A tyrosine on one of the helices of the target, an ABM domain-containing protein from the Bacteroidota/Chlorobiota group, was the landmark of this site, with the starting antibody Fv's CDR-H2 gathered around it. All structures and outcomes here were computed, and none came from an assay.

Target sequence: MSIEYIRFKIGEEHQFNFVQAIREACKIIAAYPECLNYEIIQCEEDTTLFVWRIAWTSTDAHLNGFRKDKIFEPFYQLMQPFISFIQEMNHYNKIV

Starting Fv: VH: EVQLQQSGAELVKPGASVKLSCKASGYRITDAPTYWVKQRPGQGPEWIGEIHALIDFAKFNEKFKSKATLTVDKSSSTAYIQLSSLTSEDSAVYYCSSNFSTTEPIDAMAYWGQGTTLTVSS VL: DVVMTQTPKFLLVSAGDRVTITCKASQSVGTKLAWYQQKPGQSPKLLIYYASNRFTGVPDRFTGSGYGTDFTFTISAVQAEDLAVYFCQQSYSSTLTFGGGTKLEIK

Predicted starting complex, target first:
């Protein structure tokens, strides 16, 4: 299991459109068998910061499965405007 | 300042290949997708495809899928389009563009290169 | 592919006139619609994104509106420097498509 951790910084005036895009994108990954679960959370101390946490069966299933599947194109189309606002995007192993 | 600087005009023979460049300055090419657009005289633009180097993803207009190859050299902040098996129908101005922004999430082509004129002549 | 049908194809107007250009999509694109200006011999410039948002530095006389399939671009009082071809473009579909353009000329 691999945890994808995507941190965004989104100005308040853009957050409605960001959340709408995330909702639609989540429908896409929820339909993909190798996506185990997901959540999007907002920082309480700085409301411009968000973390999208996506659990994949493996890093390979994400990068060589989902990202190369035709279902990725509509996902990319939804999220593309926000990619330049990513502060961090990495895969993590669960230690505890 | 955000700028997209494209390579100079090309005169090539039918059947050849050509590689056009687009150098991004004022941002890193991994910060936004690079779009490629074809425009023939008196016609509306046609989107060829785009490449996003941060996630190693390219997508294409189906019309151009066998014609165009998109690559990025991250170290030089330069995007490339290679056009193969050239015919007179490939004669056009080719633009690169980007939606880079630090303040607004835009899904439109906010910045454009100056264009590269490709002439395919027998 | 989403077909963008742009009307009119050509406009000849006087300075100070109000110009209206429409763009119809063959299927809904929500608000994912942009407008560009291309002056003779120049690359396109973004004017409007998300149907109605004016891009940075774009004069107030340029406005956009619409949702779904029907979009309108307006120049409230045309100036001589507005001589250009204007294009709509949708970004809802994975295949981005442009309208055919509207050539605006000033008497």
């Amino acid at each position: 299991m691999s945890i994808e951790y995507i941190r965004f910084k989104i100005g308040e005036e853009h957050q409605f459109n960001f959340v709408q895009a995330i909702r639609e994108a989540c429908k896409i990954i929820a339909a993909y068998p190798e996506c185990l679960n997901y959540e999007i959370i907002q920082c309480e101390e700085d409301t411009t910061l968000f973390v999208w946490r996506i659990a994949w069966t493996s890093t390979d299933a994400h990068l060589n499965g989902f990202r190369k599947d035709k279902i990725f194109e509509p996902f990319y189309q939804l999220m593309q405007p926000f990619i330049s606002f990513i502060q961090e995007m990495n895969h993590y192993n669960k230690i505890v | 300042e955000v700028q997209l600087q494209q390579s100079g005009a090309e005169l090539v023979k039918p059947g050849a290949s050509v590689k056009l460049s687009c150098k991004a300055s004022g941002y890193r090419i991994t910060d936004a997708p690079t779009y490629w657009v074809k425009q023939r005289p008196g016609q509306g633009p046609e989107w060829i495809g785009e490449i996003h180097a941060l996630i190693d993803f390219a997508k294409f207009n189906e019309k151009f899928k066998s014609k165009a190859t998109l690559t990025v050299d991250k170290s030089s902040s330069t995007a490339y389009i290679q056009l193969s098996s050239l015919t007179s129908e490939d004669s056009a101005v080719y633009y690169c563009s980007s939606n880079f922004s630090t303040t607004e999430p835009i899904d439109a082509m906010a910045y454009w290169g100056q264009g590269t004129t490709l002439t395919v002549s027998s | 592919d989403v077909v963008m049908t742009q009307t009119p194809k050509f406009l000849l107007v006087s300075a100070g006139d109000r110009v209206t250009i429409t763009c119809k999509a063959s299927q809904s694109v929500g608000t994912k619609l942009a407008w560009y200006q291309q002056k003779p011999g120049q690359s396109p410039k973004l004017l409007i994104y998300y149907a109605s948002n004016r891009f940075t530095g774009v004069p107030d006389r340029f406005t956009g509106s619409g949702y779904g399939t029907d979009f309108t671009f307006t120049i409230s009082a045309v100036q001589a420097e507005d001589l250009a071809v204007y294009f709509c473009q949708q970004s809802y579909s994975s295949t981005l498509t442009f309208g055919g353009g509207t050539k605006l000329e000033i008497k």

Numbering runs sequentially along each chain, without an antibody scheme. That tyrosine, target Tyr76, met heavy Glu50, His52, Ile55, Phe57 and Lys59. Nearby, target Gln80 hydrogen-bonded to heavy Tyr35 and Asn99, while CDR-H3 reached target His14 and Phe85.

## Candidate 1: heavy Phe57 to Asn

Heavy Phe57 in CDR-H2 lay against target Phe72, Glu73 and Tyr76. Mutating it to Asn likely made a far poorer binder than the running best, the starting Fv. The variant could not be placed reliably on the target. A small polar amide was probably a poor substitute for a ring on this aromatic patch.

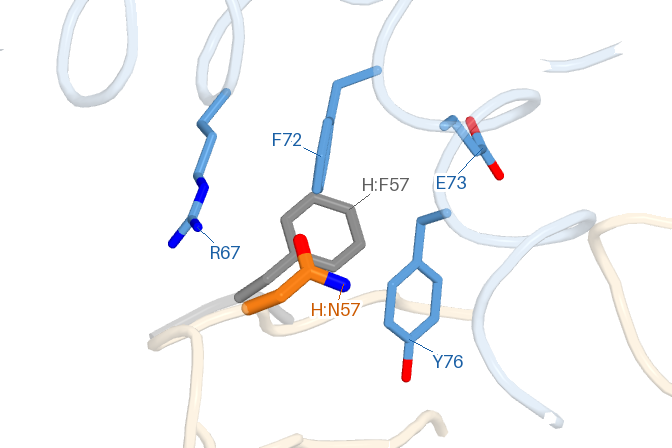
Heavy Phe57 (gray) to Asn (orange), with target Arg67, Phe72, Glu73 and Tyr76 in blue. Dashes in these pictures mark polar contacts in a single prediction; a bond that most other predictions lack is treated as absent in the text.

## Candidate 2: heavy Leu54 to Phe

Heavy Leu54 in CDR-H2 rested on target Met89. The Phe variant was predicted to perform far worse than the running best. The ring still met Met89, but heavy Glu50 lost its hold on target Tyr76, and heavy Tyr35 its hydrogen bond to target Gln80. The extra bulk may have shifted the binder off those partners.

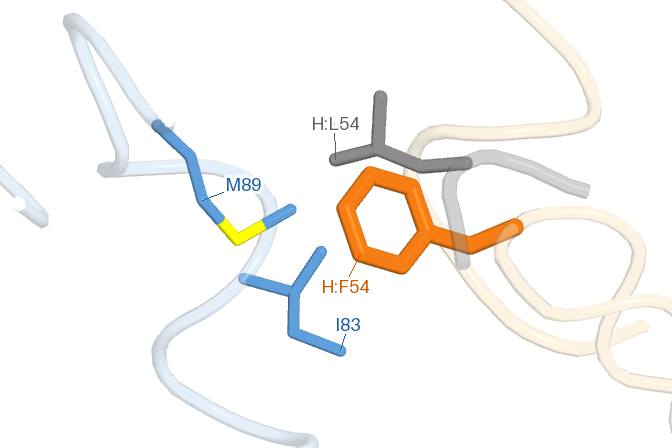
Heavy Leu54 to Phe, beside target Ile83 and Met89.

## Candidate 3: light Ser93 to Thr

Light Ser93 in CDR-L3 only grazed target Gln77. Mutation to Thr was predicted to leave binding about unchanged and was not kept. Thr grazed the same residue, so its added methyl group apparently found little to do.

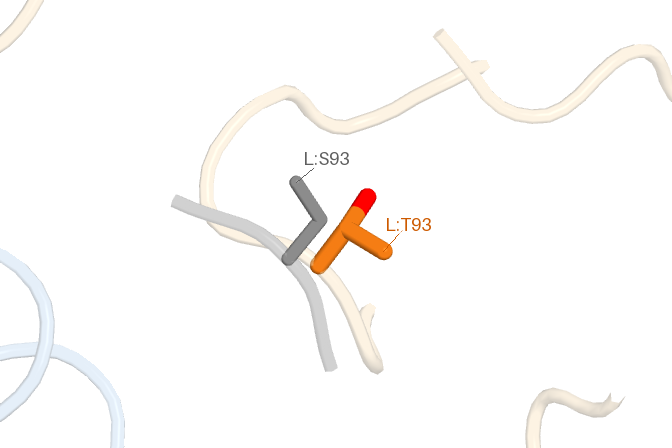
Light Ser93 to Thr, with no target residue near enough to draw.

## Candidate 4: heavy Phe57 to Tyr

This mutation added a hydroxyl to the ring touching target Phe72, Glu73 and Tyr76. The result was likely on par with the running best, and Phe stayed. Tyr gave up Glu73 but retained the aromatic neighbors. Set beside the Asn result, this suggested that the ring was what mattered.

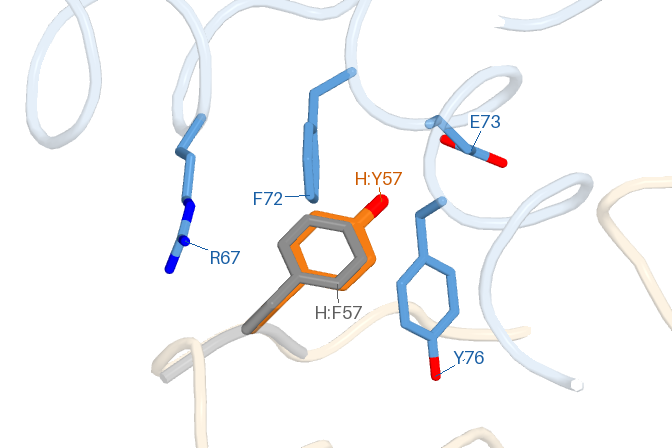
Heavy Phe57 to Tyr, with target Arg67, Phe72, Glu73 and Tyr76.

## Candidate 5: heavy Asp107 to Glu

Heavy Asp107 in CDR-H3 sat against target Pro81. The Glu variant was modelled as performing about as well as the running best and was set aside. The longer acid still touched Pro81. Light Ser94 gained a hydrogen bond to target Glu73, while heavy Ser101 and Thr103 lost backbone hydrogen bonds to target Ser84 and His14, respectively, perhaps an even trade.

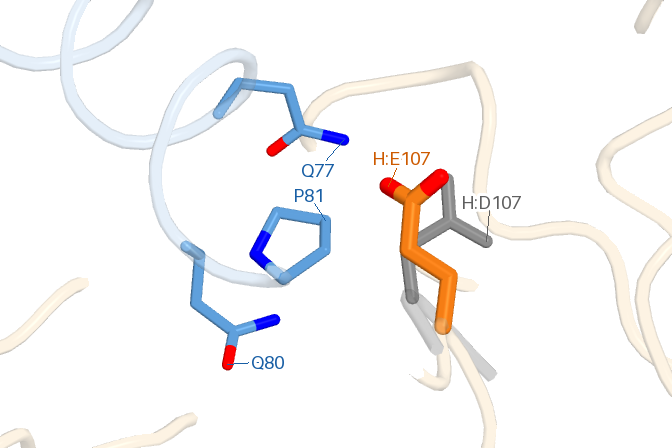
Heavy Asp107 to Glu, near target Gln77, Gln80 and Pro81.

## Candidate 6: heavy Glu104 to Ser

Heavy Glu104 in CDR-H3 leaned on target His14. Shortening it to Ser was predicted to make little difference to binding, so Glu remained. Ser hydrogen-bonded to His14 instead, and that polar contact may have compensated for the lost packing.

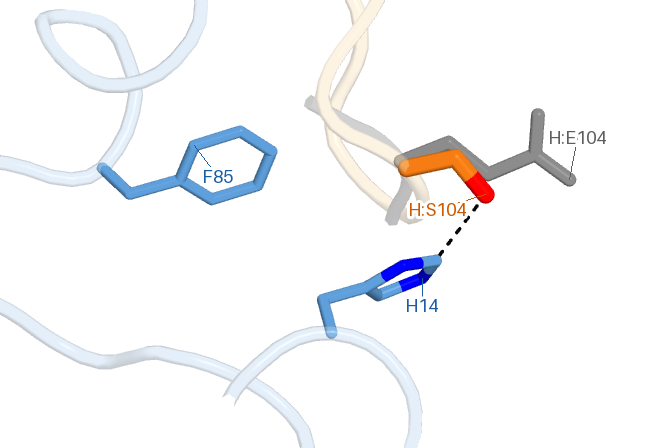
Heavy Glu104 to Ser, with target His14 and Phe85.

## Candidate 7: heavy Ile106 to Gln

Heavy Ile106 in CDR-H3 made only glancing contact with target Pro81. Gln here likely gave a better binder, and this candidate became the running best. It merely brushed target Gln80 and Pro81, and heavy Ser101 lost its backbone hydrogen bond to target Ser84, so the contacts did not explain the gain. A polar side chain may simply have suited this lightly engaged position.

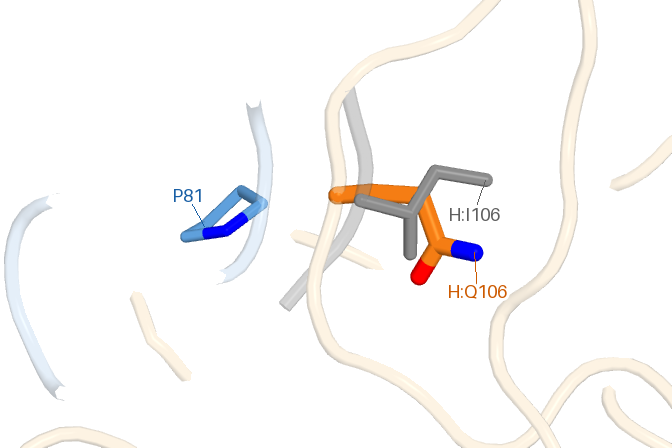
Heavy Ile106 to Gln, next to target Pro81.

## Candidate 8: heavy Ser101 to Gly

By now heavy Ser101 in CDR-H3 only skimmed target Ser84 and Phe85. The Gly variant was computed to perform far worse than the running best. Gly had no persistent target contact, but so small a loss hardly accounted for the drop. Glycine allows more backbone freedom and might have loosened the loop.

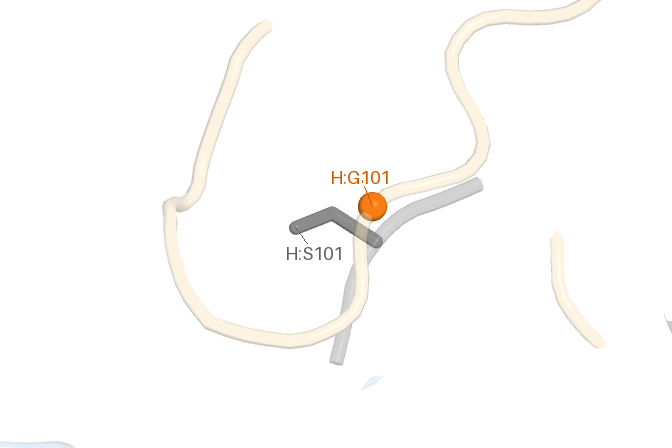
Heavy Ser101 to Gly, with no target residue close enough to show.

## Candidate 9: heavy Ile55 to Leu, Thr102 to Arg and Glu104 to Thr

Heavy Ile55 touched target Arg67, Phe72 and Tyr76, with a backbone hydrogen bond to Arg67. Heavy Thr102 lightly brushed target Phe85, and heavy Glu104 now just skirted target His14 and Phe85. Together, the mutations were predicted to strengthen binding, and all were carried forward alongside heavy Gln106.

Heavy Leu55 settled against target Tyr76 and Ile83, heavy Thr104 rested on target His14, and heavy Arg102 stayed at the fringe of target Phe85. Leucine's different branching or the closer fit at His14 could have helped, but no mutation was isolated.

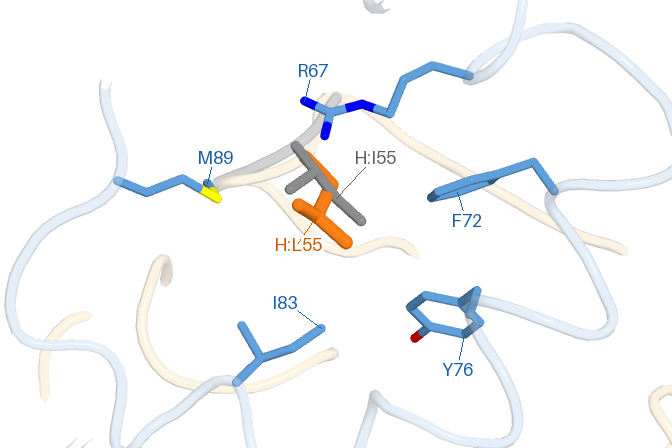
Heavy Ile55 to Leu, among target Arg67, Phe72, Tyr76, Ile83 and Met89.

## Candidate 10: heavy Phe57 to Tyr

In the updated running best, heavy Phe57 contacted target Phe72 and Tyr76. With Tyr, the binder was again likely on par, and the mutation was not adopted. The aromatic contacts survived, although heavy Lys59 slipped away from target Glu73. The hydroxyl seemed to offer no net benefit in either background.

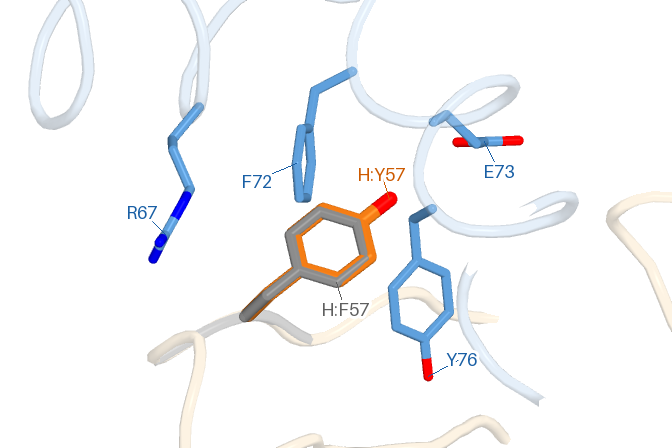
Heavy Phe57 to Tyr, alongside target Arg67, Phe72, Glu73 and Tyr76.

## Candidate 11: heavy Phe57 to Tyr, heavy Asn99 to Tyr and light Ser94 to Tyr

Heavy Phe57 lay on target Phe72 and Tyr76, heavy Asn99 in CDR-H3 hydrogen-bonded to target Gln80, and light Ser94 in CDR-L3 touched target Glu73. The combined variant was predicted to perform far worse than the running best.

Heavy Tyr57 and light Tyr94 kept those partners, whereas heavy Tyr99 found no stable contact. Heavy Lys59 and Thr104 left target Glu73 and His14, respectively, and light Tyr92 gained a backbone hydrogen bond to target Gln77. Since heavy Tyr57 alone had been neutral, suspicion fell on the other mutations, particularly the loss of the amide that paired with Gln80, though neither was tested separately.

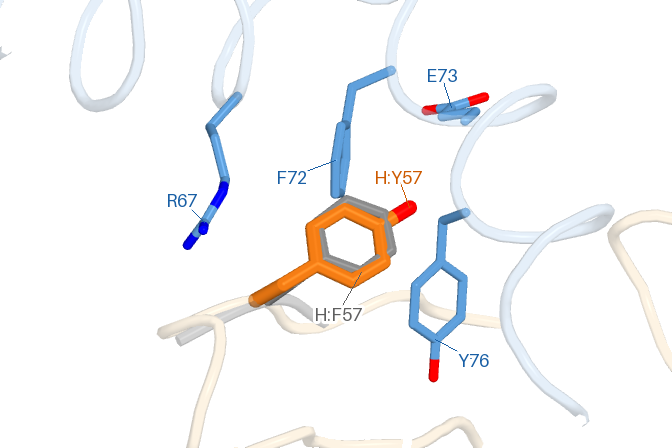
Heavy Phe57 to Tyr, shown with target Arg67, Phe72, Glu73 and Tyr76.

## Candidate 12: heavy Glu50 to Gly

Heavy Glu50 in CDR-H2 both pressed against and hydrogen-bonded to target Tyr76. Removing its side chain was predicted to weaken binding. Gly made no lasting contact, and heavy Tyr35, Leu55 and Lys59 lost their respective links to target Gln80, Ile83 and Tyr76. A new salt bridge from heavy Lys59 to target Glu73 and contact between heavy Phe100 and target Ser84 apparently fell short of compensating. The carboxylate, a good partner for a tyrosine hydroxyl, probably helped position its neighbors too.

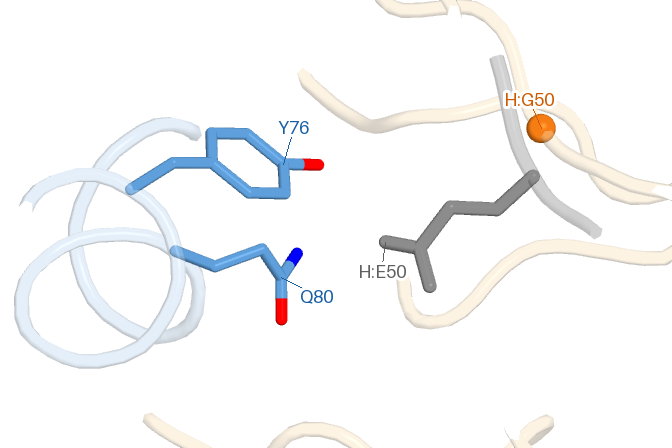
Heavy Glu50 to Gly, with target Tyr76 and Gln80.

## Candidate 13: heavy His52 to Ile, heavy Leu54 to Phe and light Ser91 to His

Heavy His52 met target Tyr76 and Ile83, heavy Leu54 met target Met89, and light Ser91 in CDR-L3 made a backbone hydrogen bond to target Gln77. This combination likely made a poorer binder than the running best.

Heavy Ile52 retained only Tyr76, heavy Phe54 spread over target Ile83, Ile86 and Met89, and light His91 scarcely reached Gln77. Among other shifts, target Gln80 traded its hydrogen bond with heavy Asn99 for one with heavy Glu50, and heavy Lys59 left Tyr76. Heavy Phe54 was a plausible culprit given its earlier result, but the combination left that uncertain.

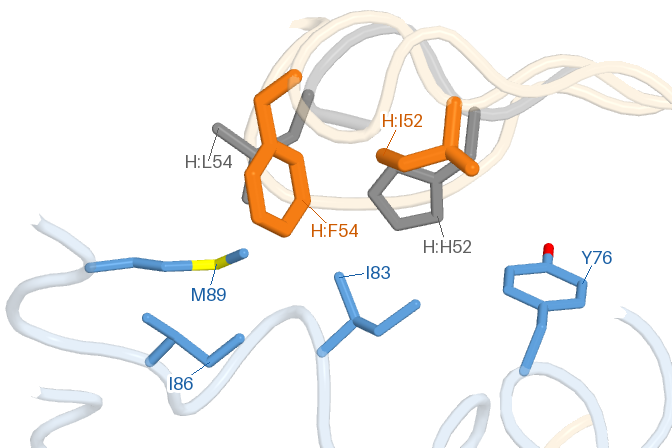
Heavy Leu54 to Phe and His52 to Ile, with target Tyr76, Ile83, Ile86 and Met89.

## Candidate 14: heavy Pro33 to Tyr

Heavy Pro33 in CDR-H1 nestled against target Gln80. The Tyr variant was modelled as performing far worse than the running best. No dependable bound arrangement emerged, so there were no new contacts to read. A large ring may have crowded Gln80, or the loop may have needed proline's rigidity.

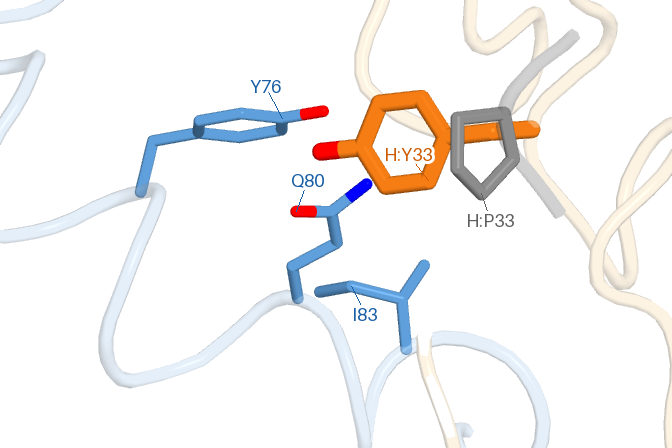
Heavy Pro33 to Tyr, near target Tyr76, Gln80 and Ile83.

## Candidate 15: heavy His52 to Ala

Heavy His52 in CDR-H2 held its ring against target Tyr76 and Ile83. Trimming it to Ala was predicted to strengthen binding greatly, and this candidate became the running best.

Ala still touched Tyr76. Heavy Pro33 now reached Ile83, heavy Glu50 added a hydrogen bond to target Gln80, and heavy Asp31 formed a backbone hydrogen bond with target Ser84. Heavy Leu55, heavy Asp107 and light Ser94 let go of target Ile83, Pro81 and Glu73, respectively. Removing bulk probably let CDR-H1 settle closer to the target, which the larger Ile in candidate 13 may not have allowed.

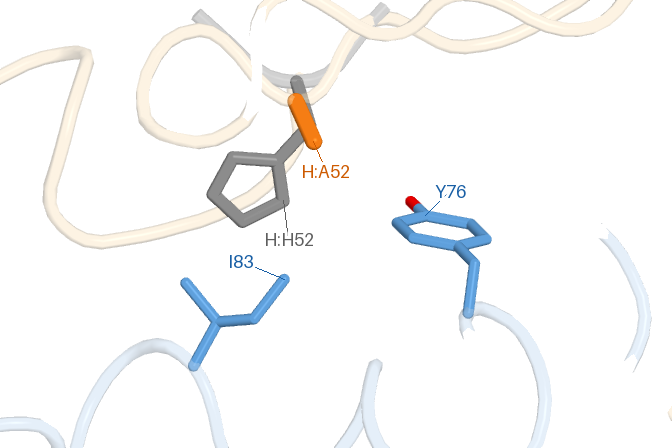
Heavy His52 to Ala, beside target Tyr76 and Ile83.

## Candidate 16: heavy Arg102 to Asp

Heavy Arg102 in CDR-H3 had only marginal contact with target Phe85. With Asp, the binder was likely on par with the running best, so Arg stayed. Asp was equally peripheral, and tolerance of a charge reversal suggested that charge mattered little here.

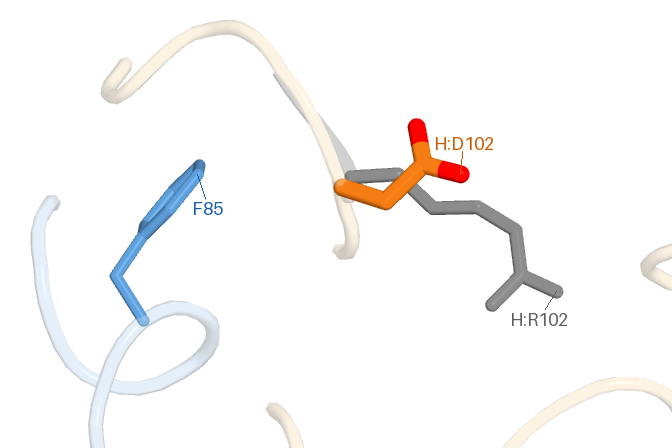
Heavy Arg102 to Asp, with target Phe85.

## The overall best and what the target favored

Candidate 15 was the overall best, with a confidently modelled interface and far better predicted binding than the start. It carried heavy His52 to Ala, Ile55 to Leu, Thr102 to Arg, Glu104 to Thr and Ile106 to Gln.

Final Fv: VH: EVQLQQSGAELVKPGASVKLSCKASGYRITDAPTYWVKQRPGQGPEWIGEIAALLDFAKFNEKFKSKATLTVDKSSSTAYIQLSSLTSEDSAVYYCSSNFSRTTPQDAMAYWGQGTTLTVSS VL: DVVMTQTPKFLLVSAGDRVTITCKASQSVGTKLAWYQQKPGQSPKLLIYYASNRFTGVPDRFTGSGYGTDFTFTISAVQAEDLAVYFCQQSYSSTLTFGGGTKLEIK

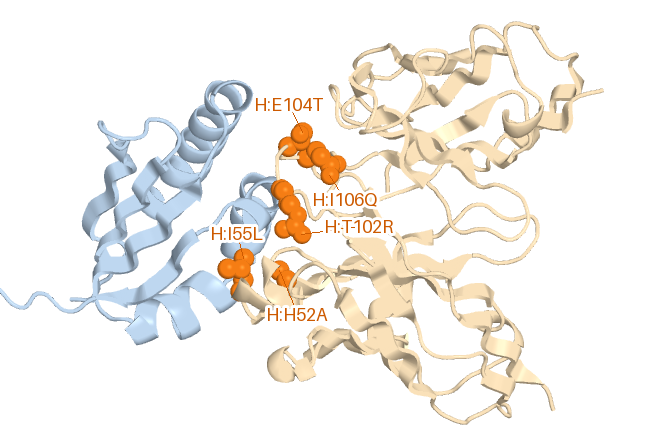
The whole final complex, with the target pale blue, the binder pale orange and side chains that differ from the start as orange spheres.

The predictions favored an interface built around target Tyr76 and Gln80. Around Tyr76, that meant an aromatic ring at heavy 57, Glu at heavy 50 and a small side chain at heavy 52, with leucines at heavy 54 and 55 covering target Met89. Around Gln80, it meant compact heavy Pro33 and hydrogen bonds from heavy Tyr35, Glu50 and Asn99. In CDR-H3, heavy Thr103, Thr104 and Pro105 held target His14, and polar Gln was preferred over Ile at heavy 106. Heavy 102, 104 and 107 and light 93 tolerated the substitutions tried.

The predictions argued against replacing the ring at heavy 57 with a small polar group, putting bulky aromatics at heavy 33 or 54 (and possibly 99), or introducing Gly at heavy 50 or 101. Above all, they favored preserving the hydrogen bonds from heavy Tyr35 and Asn99 to target Gln80, since every candidate seen to lose either was predicted to bind worse.